Biochemist: The target is a YtzH-like protein from Sporolactobacillaceae: MSLTANDRLNLIKDILRTHHLDGAASSSEYQQLYRTAQTLINDSNEQVTNANETLQAISDYSAKGMSLSGYDDHITENKDNLNSWLQTLNHNHPSKGWFAQRL

The starting binder is a nanobody, numbered sequentially along its chain: EVQLAESGGGLVEPGGSLRLSCAASGRISGIIFSGWGRQAPGKQRELVATIYLSGNTEYVDSVKGRFTISRDNAKNTVYLQMNSLKPEDTAVYYCNALYFNDGGPPEESWGQGTQVTVSS

In silico complex, binder last:
């Protein structure tokens, strides 16, 4: 079963919340976040109004997170961004509140 | 794989300018960001400027307003314009790229480095 746009947004939010709460991330979490954000950005059949700039920022954050060679406090330096991105994605989810769809 | 070749380093007086170039070849369609790092004597390498696939850029605070990263996609080349150079900028500068190969985990390439020396 292929993932819907809402499924992908929920996955992004879950990963961002984990990064924000735990202050730690793995390379596989960054990879998953990057690929999921890019899929939403590139999918011409899906509409995520006012979220494209935020998805681009999340994609950039994920790309940098996959490179651990030059950055120490990636999550800490992005704590405010993580919050802001989550708020933006909550306002621009497809049709229904994403909390109501967690069955 | 992505191969990276730097050029443009040299000796310059404080307050001077240099432009570094990094030509990328190989599997360049998989690049998801490019950047410049530097390693000063006795210090660890640090990324100082990054340009993402989106075109967004980031800088470490010590170079903001003085260094500018840019990209020419037609030439597969990334540049670092360094203005108002200070002795503290003396380092070997390395071009860097993060990229995906055939669906595996991302890989990171670094160039061989180019020396920048800022000396009165």
């Amino acid at each position: 079963m292929s993932l819907t746009a809402n499924d992908r947004l929920n996955l992004i939010k879950d990963i961002l919340r984990t990064h924000h709460l735990d202050g730690a991330a793995s390379s596989s979490e960054y990879q998953q976040l990057y690929r999921t954000a890019q899929t939403l950005i590139n999918d011409s059949n899906e509409q995520v109004t006012n979220a494209n700039e935020t998805l681009q920022a999340i994609s950039d954050y994920s790309a940098k997170g996959m490179s651990l060679s030059g950055y120490d406090d990636h999550i800490t330096e992005n704590k405010d961004n993580l919050n802001s991105w989550l708020q933006t994605l909550n306002h621009n989810h497809p049709s229904k509140g994403w909390f109501a769809q967690r069955l | 794989e992505v191969q990276l070749a730097e050029s443009g380093g040299g000796l310059v007086e404080p307050g001077g300018s240099l432009r570094l170039s990094c030509a990328a070849s190989g599997r360049i369609s998989g690049i998801i960001f490019s950047g410049w790092g530097r390693q000063a004597p006795g210090k660890q390498r640090e990324l100082v400027a990054t340009i993402y696939l989106s075109g967004n850029t980031e800088y470490v605070d010590s170079v903001k307003g003085r260094f500018t990263i840019s990209r020419d996609n037609a030439k597969n080349t990334v540049y670092l314009q360094m203005n108002s150079l200070k002795p503290e900028d003396t380092a070997v500068y390395y071009c860097n790229a993060l990229y995906f190969n055939d669906g595996g985990p991302p890989e990171e390439s670094w160039g061989q480095g180019t020396q920048v020396t800022v000396s009165s």

Where do they meet?

Structural biologist: On the target's helices, around Q31, Y34, R35 and the stretch from Q56 to S67, with all three nanobody CDR loops involved. Every structure and binding effect here is inferred by computation rather than observed.

Biochemist: If the starting design acquires S54I, which way would binding move?

Structural biologist: Sharply downward, the prediction says. This CDR2 serine rests against target Q56 and hydrogen-bonds to D60. Isoleucine adds branched bulk and cannot make that bond, which may be why no reliable pose emerges.

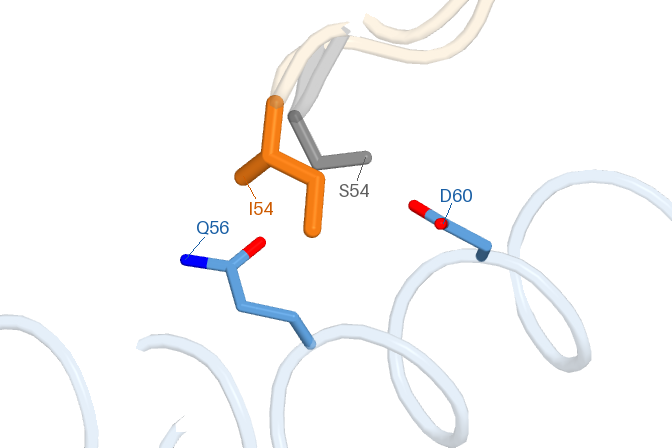
S54I overlaid on the earlier pose near target Q56 and D60, with the old side chain gray, the new one orange and target residues blue. Throughout, dashed lines are the polar contacts of just the one model drawn; the text goes by what most predictions agree on, which may be fewer bonds.

Biochemist: Does E108A improve the fit?

Structural biologist: No, predicted binding worsens greatly. The CDR3 glutamate lies against target S67 and hydrogen-bonds to it and S69. Alanine is probably too short to reach them, and the binder's placement becomes uncertain.

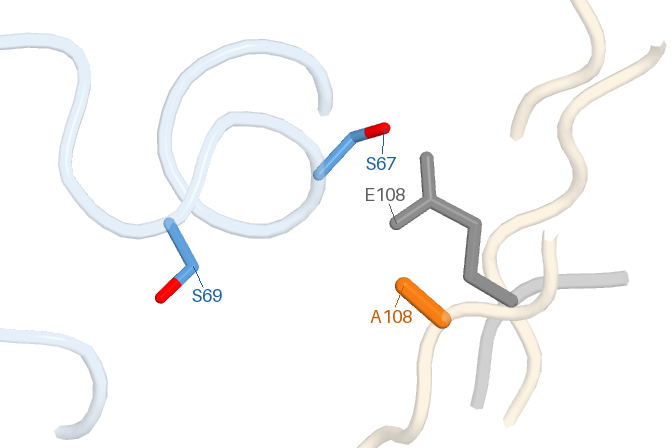
E108A beside target S67 and S69.

Biochemist: Is I32Y/Y52L expected to enhance or reduce affinity?

Structural biologist: To reduce it severely. In CDR1, I32 touches target Y34 and A63, while CDR2's Y52 covers D60, A63 and K64. Enlarging one and shrinking the other leaves no dependable pose, and either edit could be responsible.

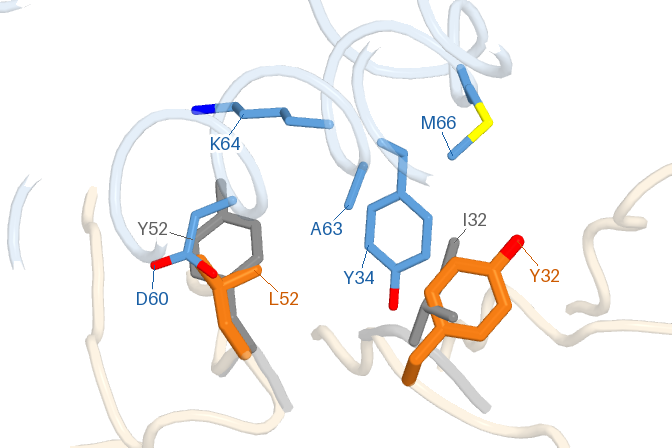
I32Y/Y52L overlaid on the earlier pose, with target Y34, D60, A63, K64 and M66.

Biochemist: Where would F100Y/P105Q, both in CDR3, take binding?

Structural biologist: Probably nowhere; the prediction stays about flat. Tyrosine keeps the ring's packing on target Y34 and R35 and hydrogen-bonds to R35, but gives up M66, which binder I32 picks up. Binder F33 loses target K64, and position 105 only grazes target Q31 either way. Gains and losses may cancel, and the starting sequence remains the working design.

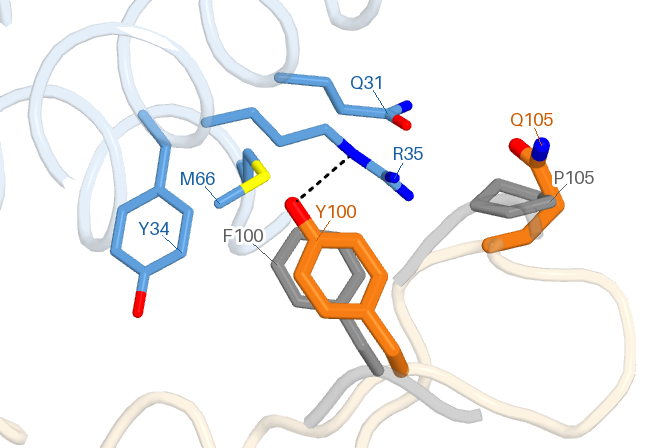
F100Y/P105Q with target Q31, Y34, R35 and M66.

Biochemist: Does Y52I/P106V make the surfaces more complementary?

Structural biologist: No, modelled binding is far worse, with no trustworthy pose. The pair removes the ring over target D60, A63 and K64, and the CDR3 proline against Q31 and M66. Lost coverage or a looser loop could each explain it.

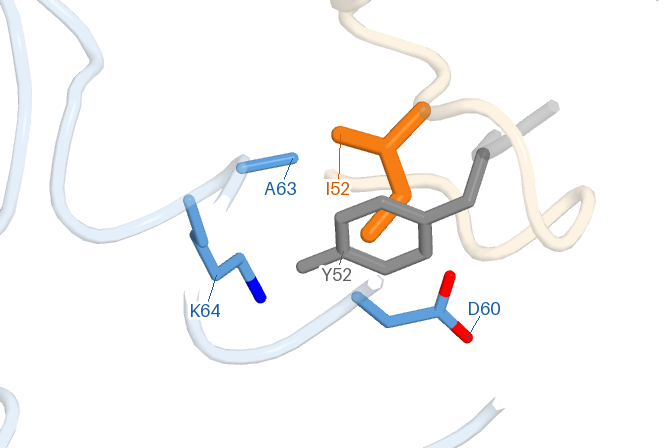
Y52I beside target D60, A63 and K64.

Biochemist: Should D102E raise or lower affinity?

Structural biologist: Neither, by the prediction. This CDR3 position has no lasting target contact with either acid, so the extra methylene seems to matter little. The working design keeps aspartate.

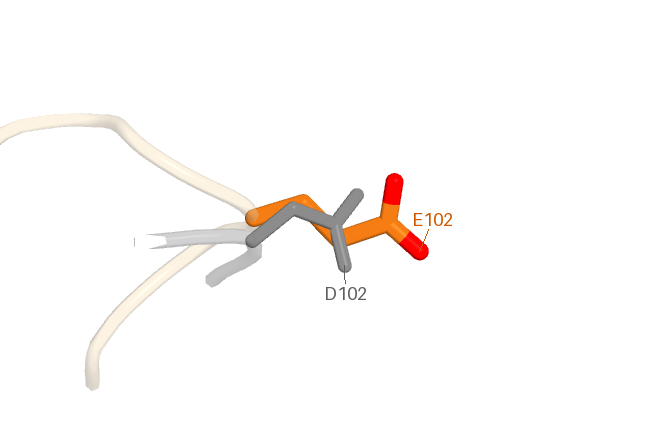
D102E, with no target residue close enough to draw.

Biochemist: Suppose the working design takes I32F. Which way does binding go?

Structural biologist: Steeply down, most likely. Isoleucine fits against target Y34 and A63, whereas phenylalanine yields no convincing pose. Together with the earlier tyrosine candidate, that suggests too little room for a ring.

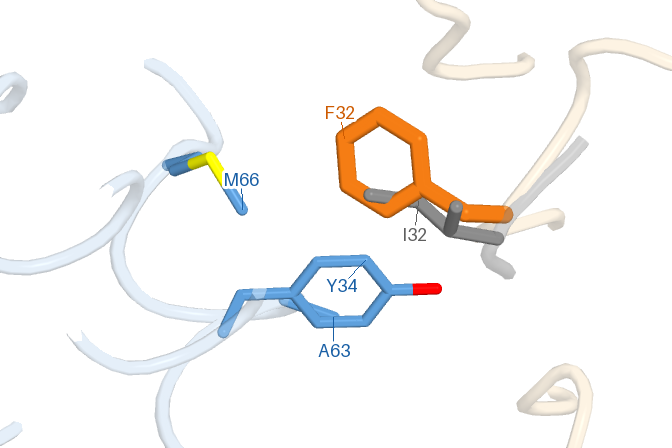
I32F with target Y34, A63 and M66.

Biochemist: Does L98F improve complementarity?

Structural biologist: Yes, predicted binding improves. The CDR3 leucine touches only target M66, while phenylalanine spans M66 and S67, and binder I32 now meets M66 too. Binder F33 loses target K64, and binder E108 its hydrogen bond to S67, but the broader packing apparently outweighs that. This becomes the working design.

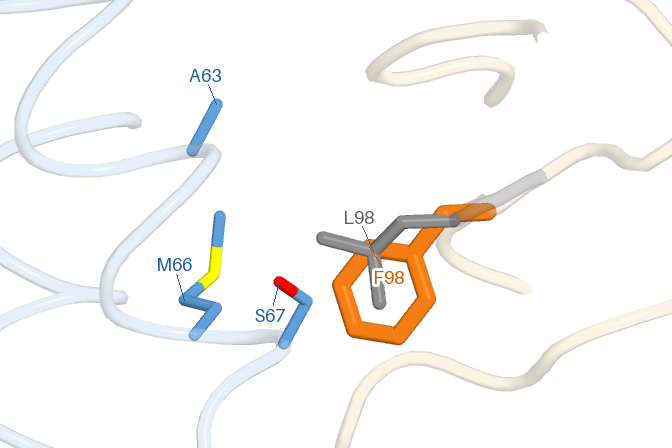
L98F with target A63, M66 and S67.

Biochemist: Is G30S/F98L expected to be enhancing or reducing?

Structural biologist: Reducing. Position 30 in CDR1 makes no sustained contact with either residue. Leucine at 98 withdraws from target S67 and binder S54 leaves Q56, although binder E108 gains hydrogen bonds to S67 and the backbone of L68 and S69. Losing the ring is the likelier cause, given the previous candidate, so F98 stays.

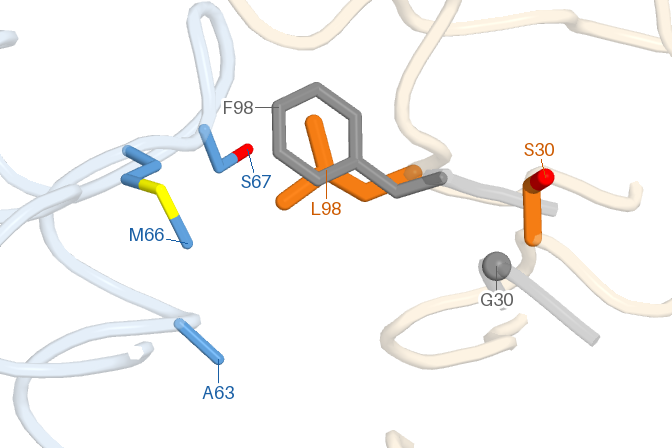
G30S/F98L with target A63, M66 and S67.

Biochemist: With S54Y, where would binding head?

Structural biologist: Downward, in the model. Tyrosine hydrogen-bonds to target Q38 and packs against Q38, I41, Q56, S59 and D60, with a backbone hydrogen bond to D60. Binder N56 and E58 gain packing too, but binder P106 loses target M66. The added contacts don't explain the decline; perhaps the bulk disturbs how the nanobody sits.

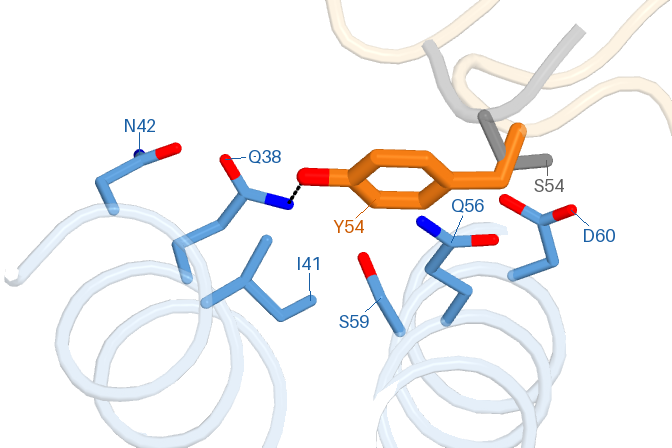
S54Y among target Q38, I41, N42, Q56, S59 and D60.

Biochemist: Does S54K give a better match?

Structural biologist: No, computed binding falls a long way. Lysine could in principle pair with target D60, yet no credible pose forms. A long, flexible chain is apparently no substitute for serine's compact fit at Q56 and D60.

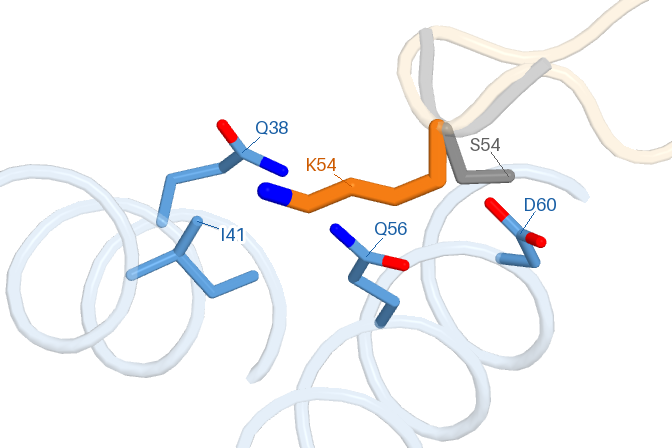
S54K overlaid on the earlier pose, with target Q38, I41, Q56 and D60.

Biochemist: What is expected of Y52N/S54N, higher affinity or lower?

Structural biologist: Much lower. Asparagine can hydrogen-bond, but it lacks tyrosine's broad face for target D60, A63 and K64, and is bulkier than the serine beside Q56. The pose becomes unreliable, and I can't separate the edits.

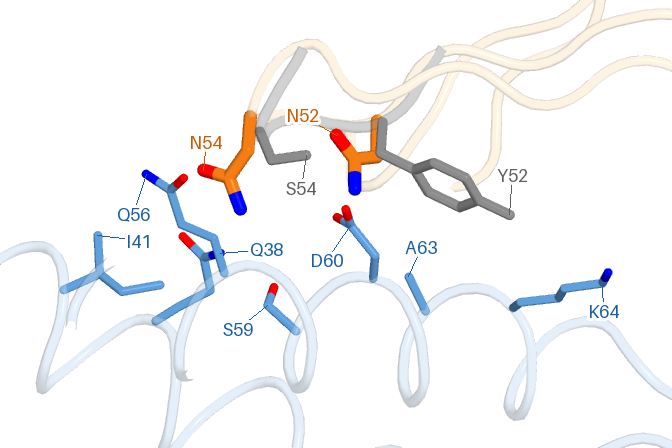
Y52N/S54N overlaid on the earlier pose, with target Q38, I41, Q56, S59, D60, A63 and K64.

Biochemist: If the working design gains F100D, how would binding shift?

Structural biologist: Downward, most likely. Here the phenylalanine lies against target Q31, Y34, R35 and M66. Aspartate trades all that for a salt bridge to R35, while the backbone of binder G104 bonds to target Q31. Since tyrosine was tolerated, ring packing seems worth more than the charge pair.

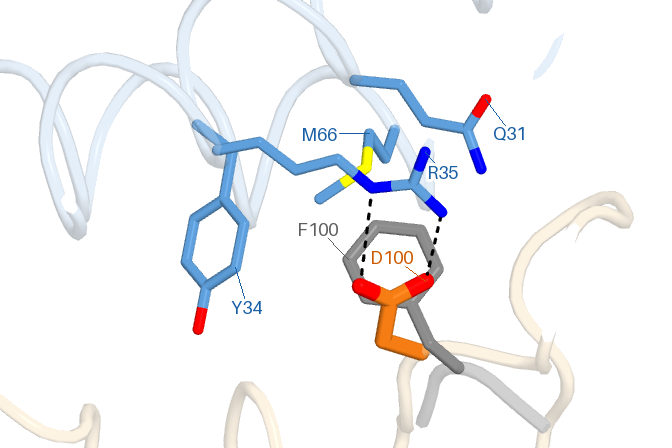
F100D with target Q31, Y34, R35 and M66.

Biochemist: Does F33W, in CDR1, improve the interface?

Structural biologist: No, predicted binding is much worse. Tryptophan keeps phenylalanine's packing on target A63 and S67 and adds a hydrogen bond to the A63 backbone. Those contacts don't account for the drop, though the larger ring may be hard to accommodate.

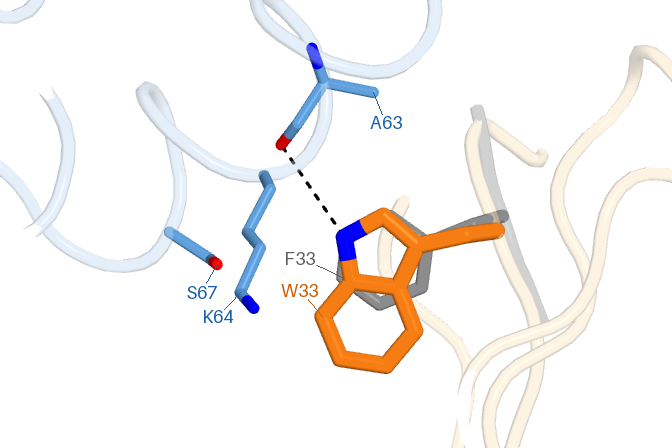
F33W with target A63, K64 and S67.

Biochemist: Would you expect E58L to strengthen or weaken binding?

Structural biologist: To weaken it greatly. This CDR2 glutamate forms a salt bridge with target K64. Leucine cannot, and no well-defined pose remains, suggesting that the charge pair helps position the binder.

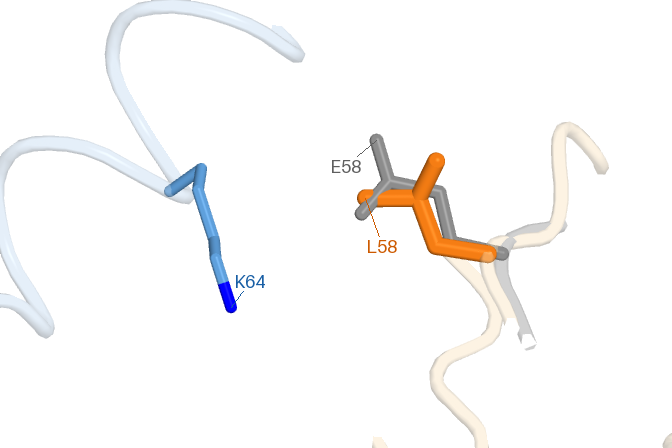
E58L beside target K64.

Biochemist: And if it acquires L53I/P105R, which direction?

Structural biologist: Upward, by the prediction. Position 53 in CDR2 only brushes target Y34 and Q38 before and after, and arginine at 105 loses proline's faint touch on target Q31. Binder G104 gains a backbone hydrogen bond to target R35, while binder P106 leaves M66. A loop adjustment is possible, but the contacts give no clear explanation and neither edit can claim the credit. Both enter the working design.

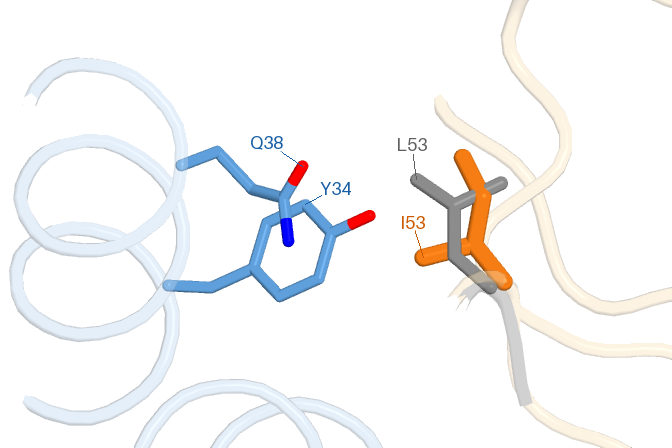
L53I near target Y34 and Q38.

Biochemist: Does F33L/S54R improve the fit?

Structural biologist: No, modelled binding deteriorates badly, with no settled pose. The pair removes the ring on target A63 and S67 and puts a long cation beside Q56 and D60. The arginine may behave like the earlier lysine, but the leucine could also contribute.

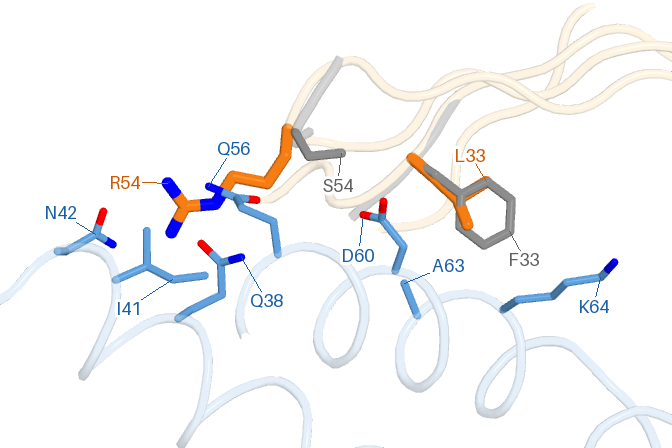
F33L/S54R overlaid on the earlier pose, with target Q38, I41, N42, Q56, D60, A63 and K64.

Biochemist: Is E108Y expected to enhance or reduce affinity?

Structural biologist: To enhance it. In the current working design, the glutamate no longer holds a stable target contact. Tyrosine packs against target S67, and binder P106 regains M66. With the alanine result, this suggests that reaching S67 matters more than carrying a charge. Y108 is carried forward.

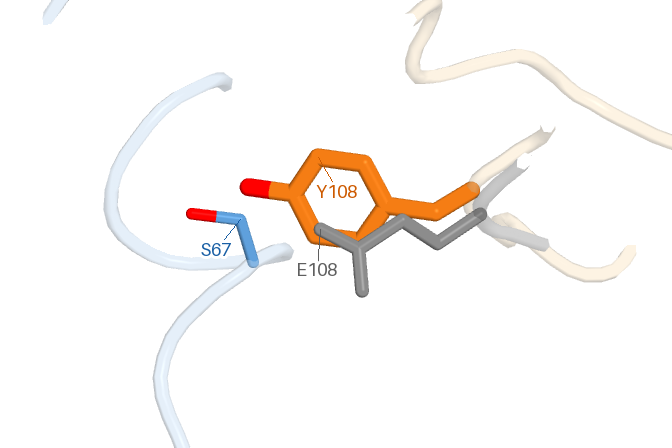
E108Y beside target S67.

Biochemist: Where would the binder's I31V move binding?

Structural biologist: Probably nowhere; the prediction is about level. Either side chain at this CDR1 position just skims target Y34, so one methyl group seems to count for little. The working design keeps isoleucine.

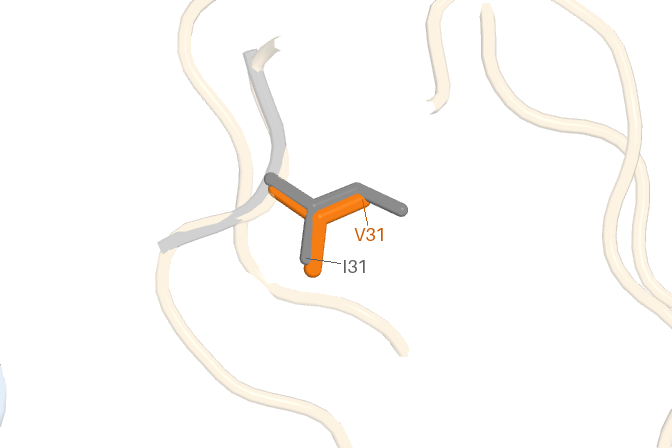
I31V, with no target residue close enough to draw.

Biochemist: Which design comes out best overall?

Structural biologist: The one carrying L53I/L98F/P105R/E108Y, which has a confidently modelled interface and far better predicted binding than the start: EVQLAESGGGLVEPGGSLRLSCAASGRISGIIFSGWGRQAPGKQRELVATIYISGNTEYVDSVKGRFTISRDNAKNTVYLQMNSLKPEDTAVYYCNAFYFNDGGRPEYSWGQGTQVTVSS

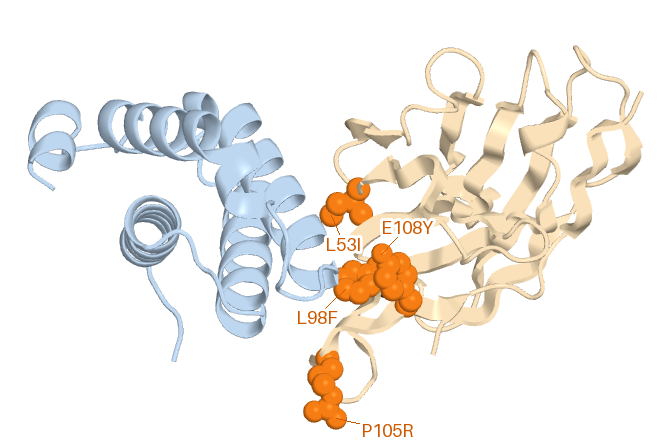
The final complex, with the target pale blue, the binder pale orange and side chains that differ from the start as orange spheres.

Biochemist: So what does this target want from a binder?

Structural biologist: The predictions favor aromatic and nonpolar packing around target Y34, A63, M66 and S67. On the binder, that means isoleucine at 32, phenylalanine at 33 and 98, and rings at 100 and 108. Binder P106 lies against target Q31 and M66, and the G104 backbone bonds to R35.

In CDR2 they favor a precise polar fit: small S54 and neighboring N56 hydrogen-bonding to target D60, and acidic E58 pairing with K64. Binder Y52 covers both partners and seems worth keeping, though it only ever changes alongside another edit. I53 and R105 are supported only as a pair, while binder positions 31 and 102 tolerate conservative swaps.

They disfavor rings at 32, tryptophan at 33, larger residues at 54, losing the charge at 58, aspartate at 100 and alanine at 108. On this surface, an extra hydrogen bond or salt bridge does not by itself mean better predicted binding.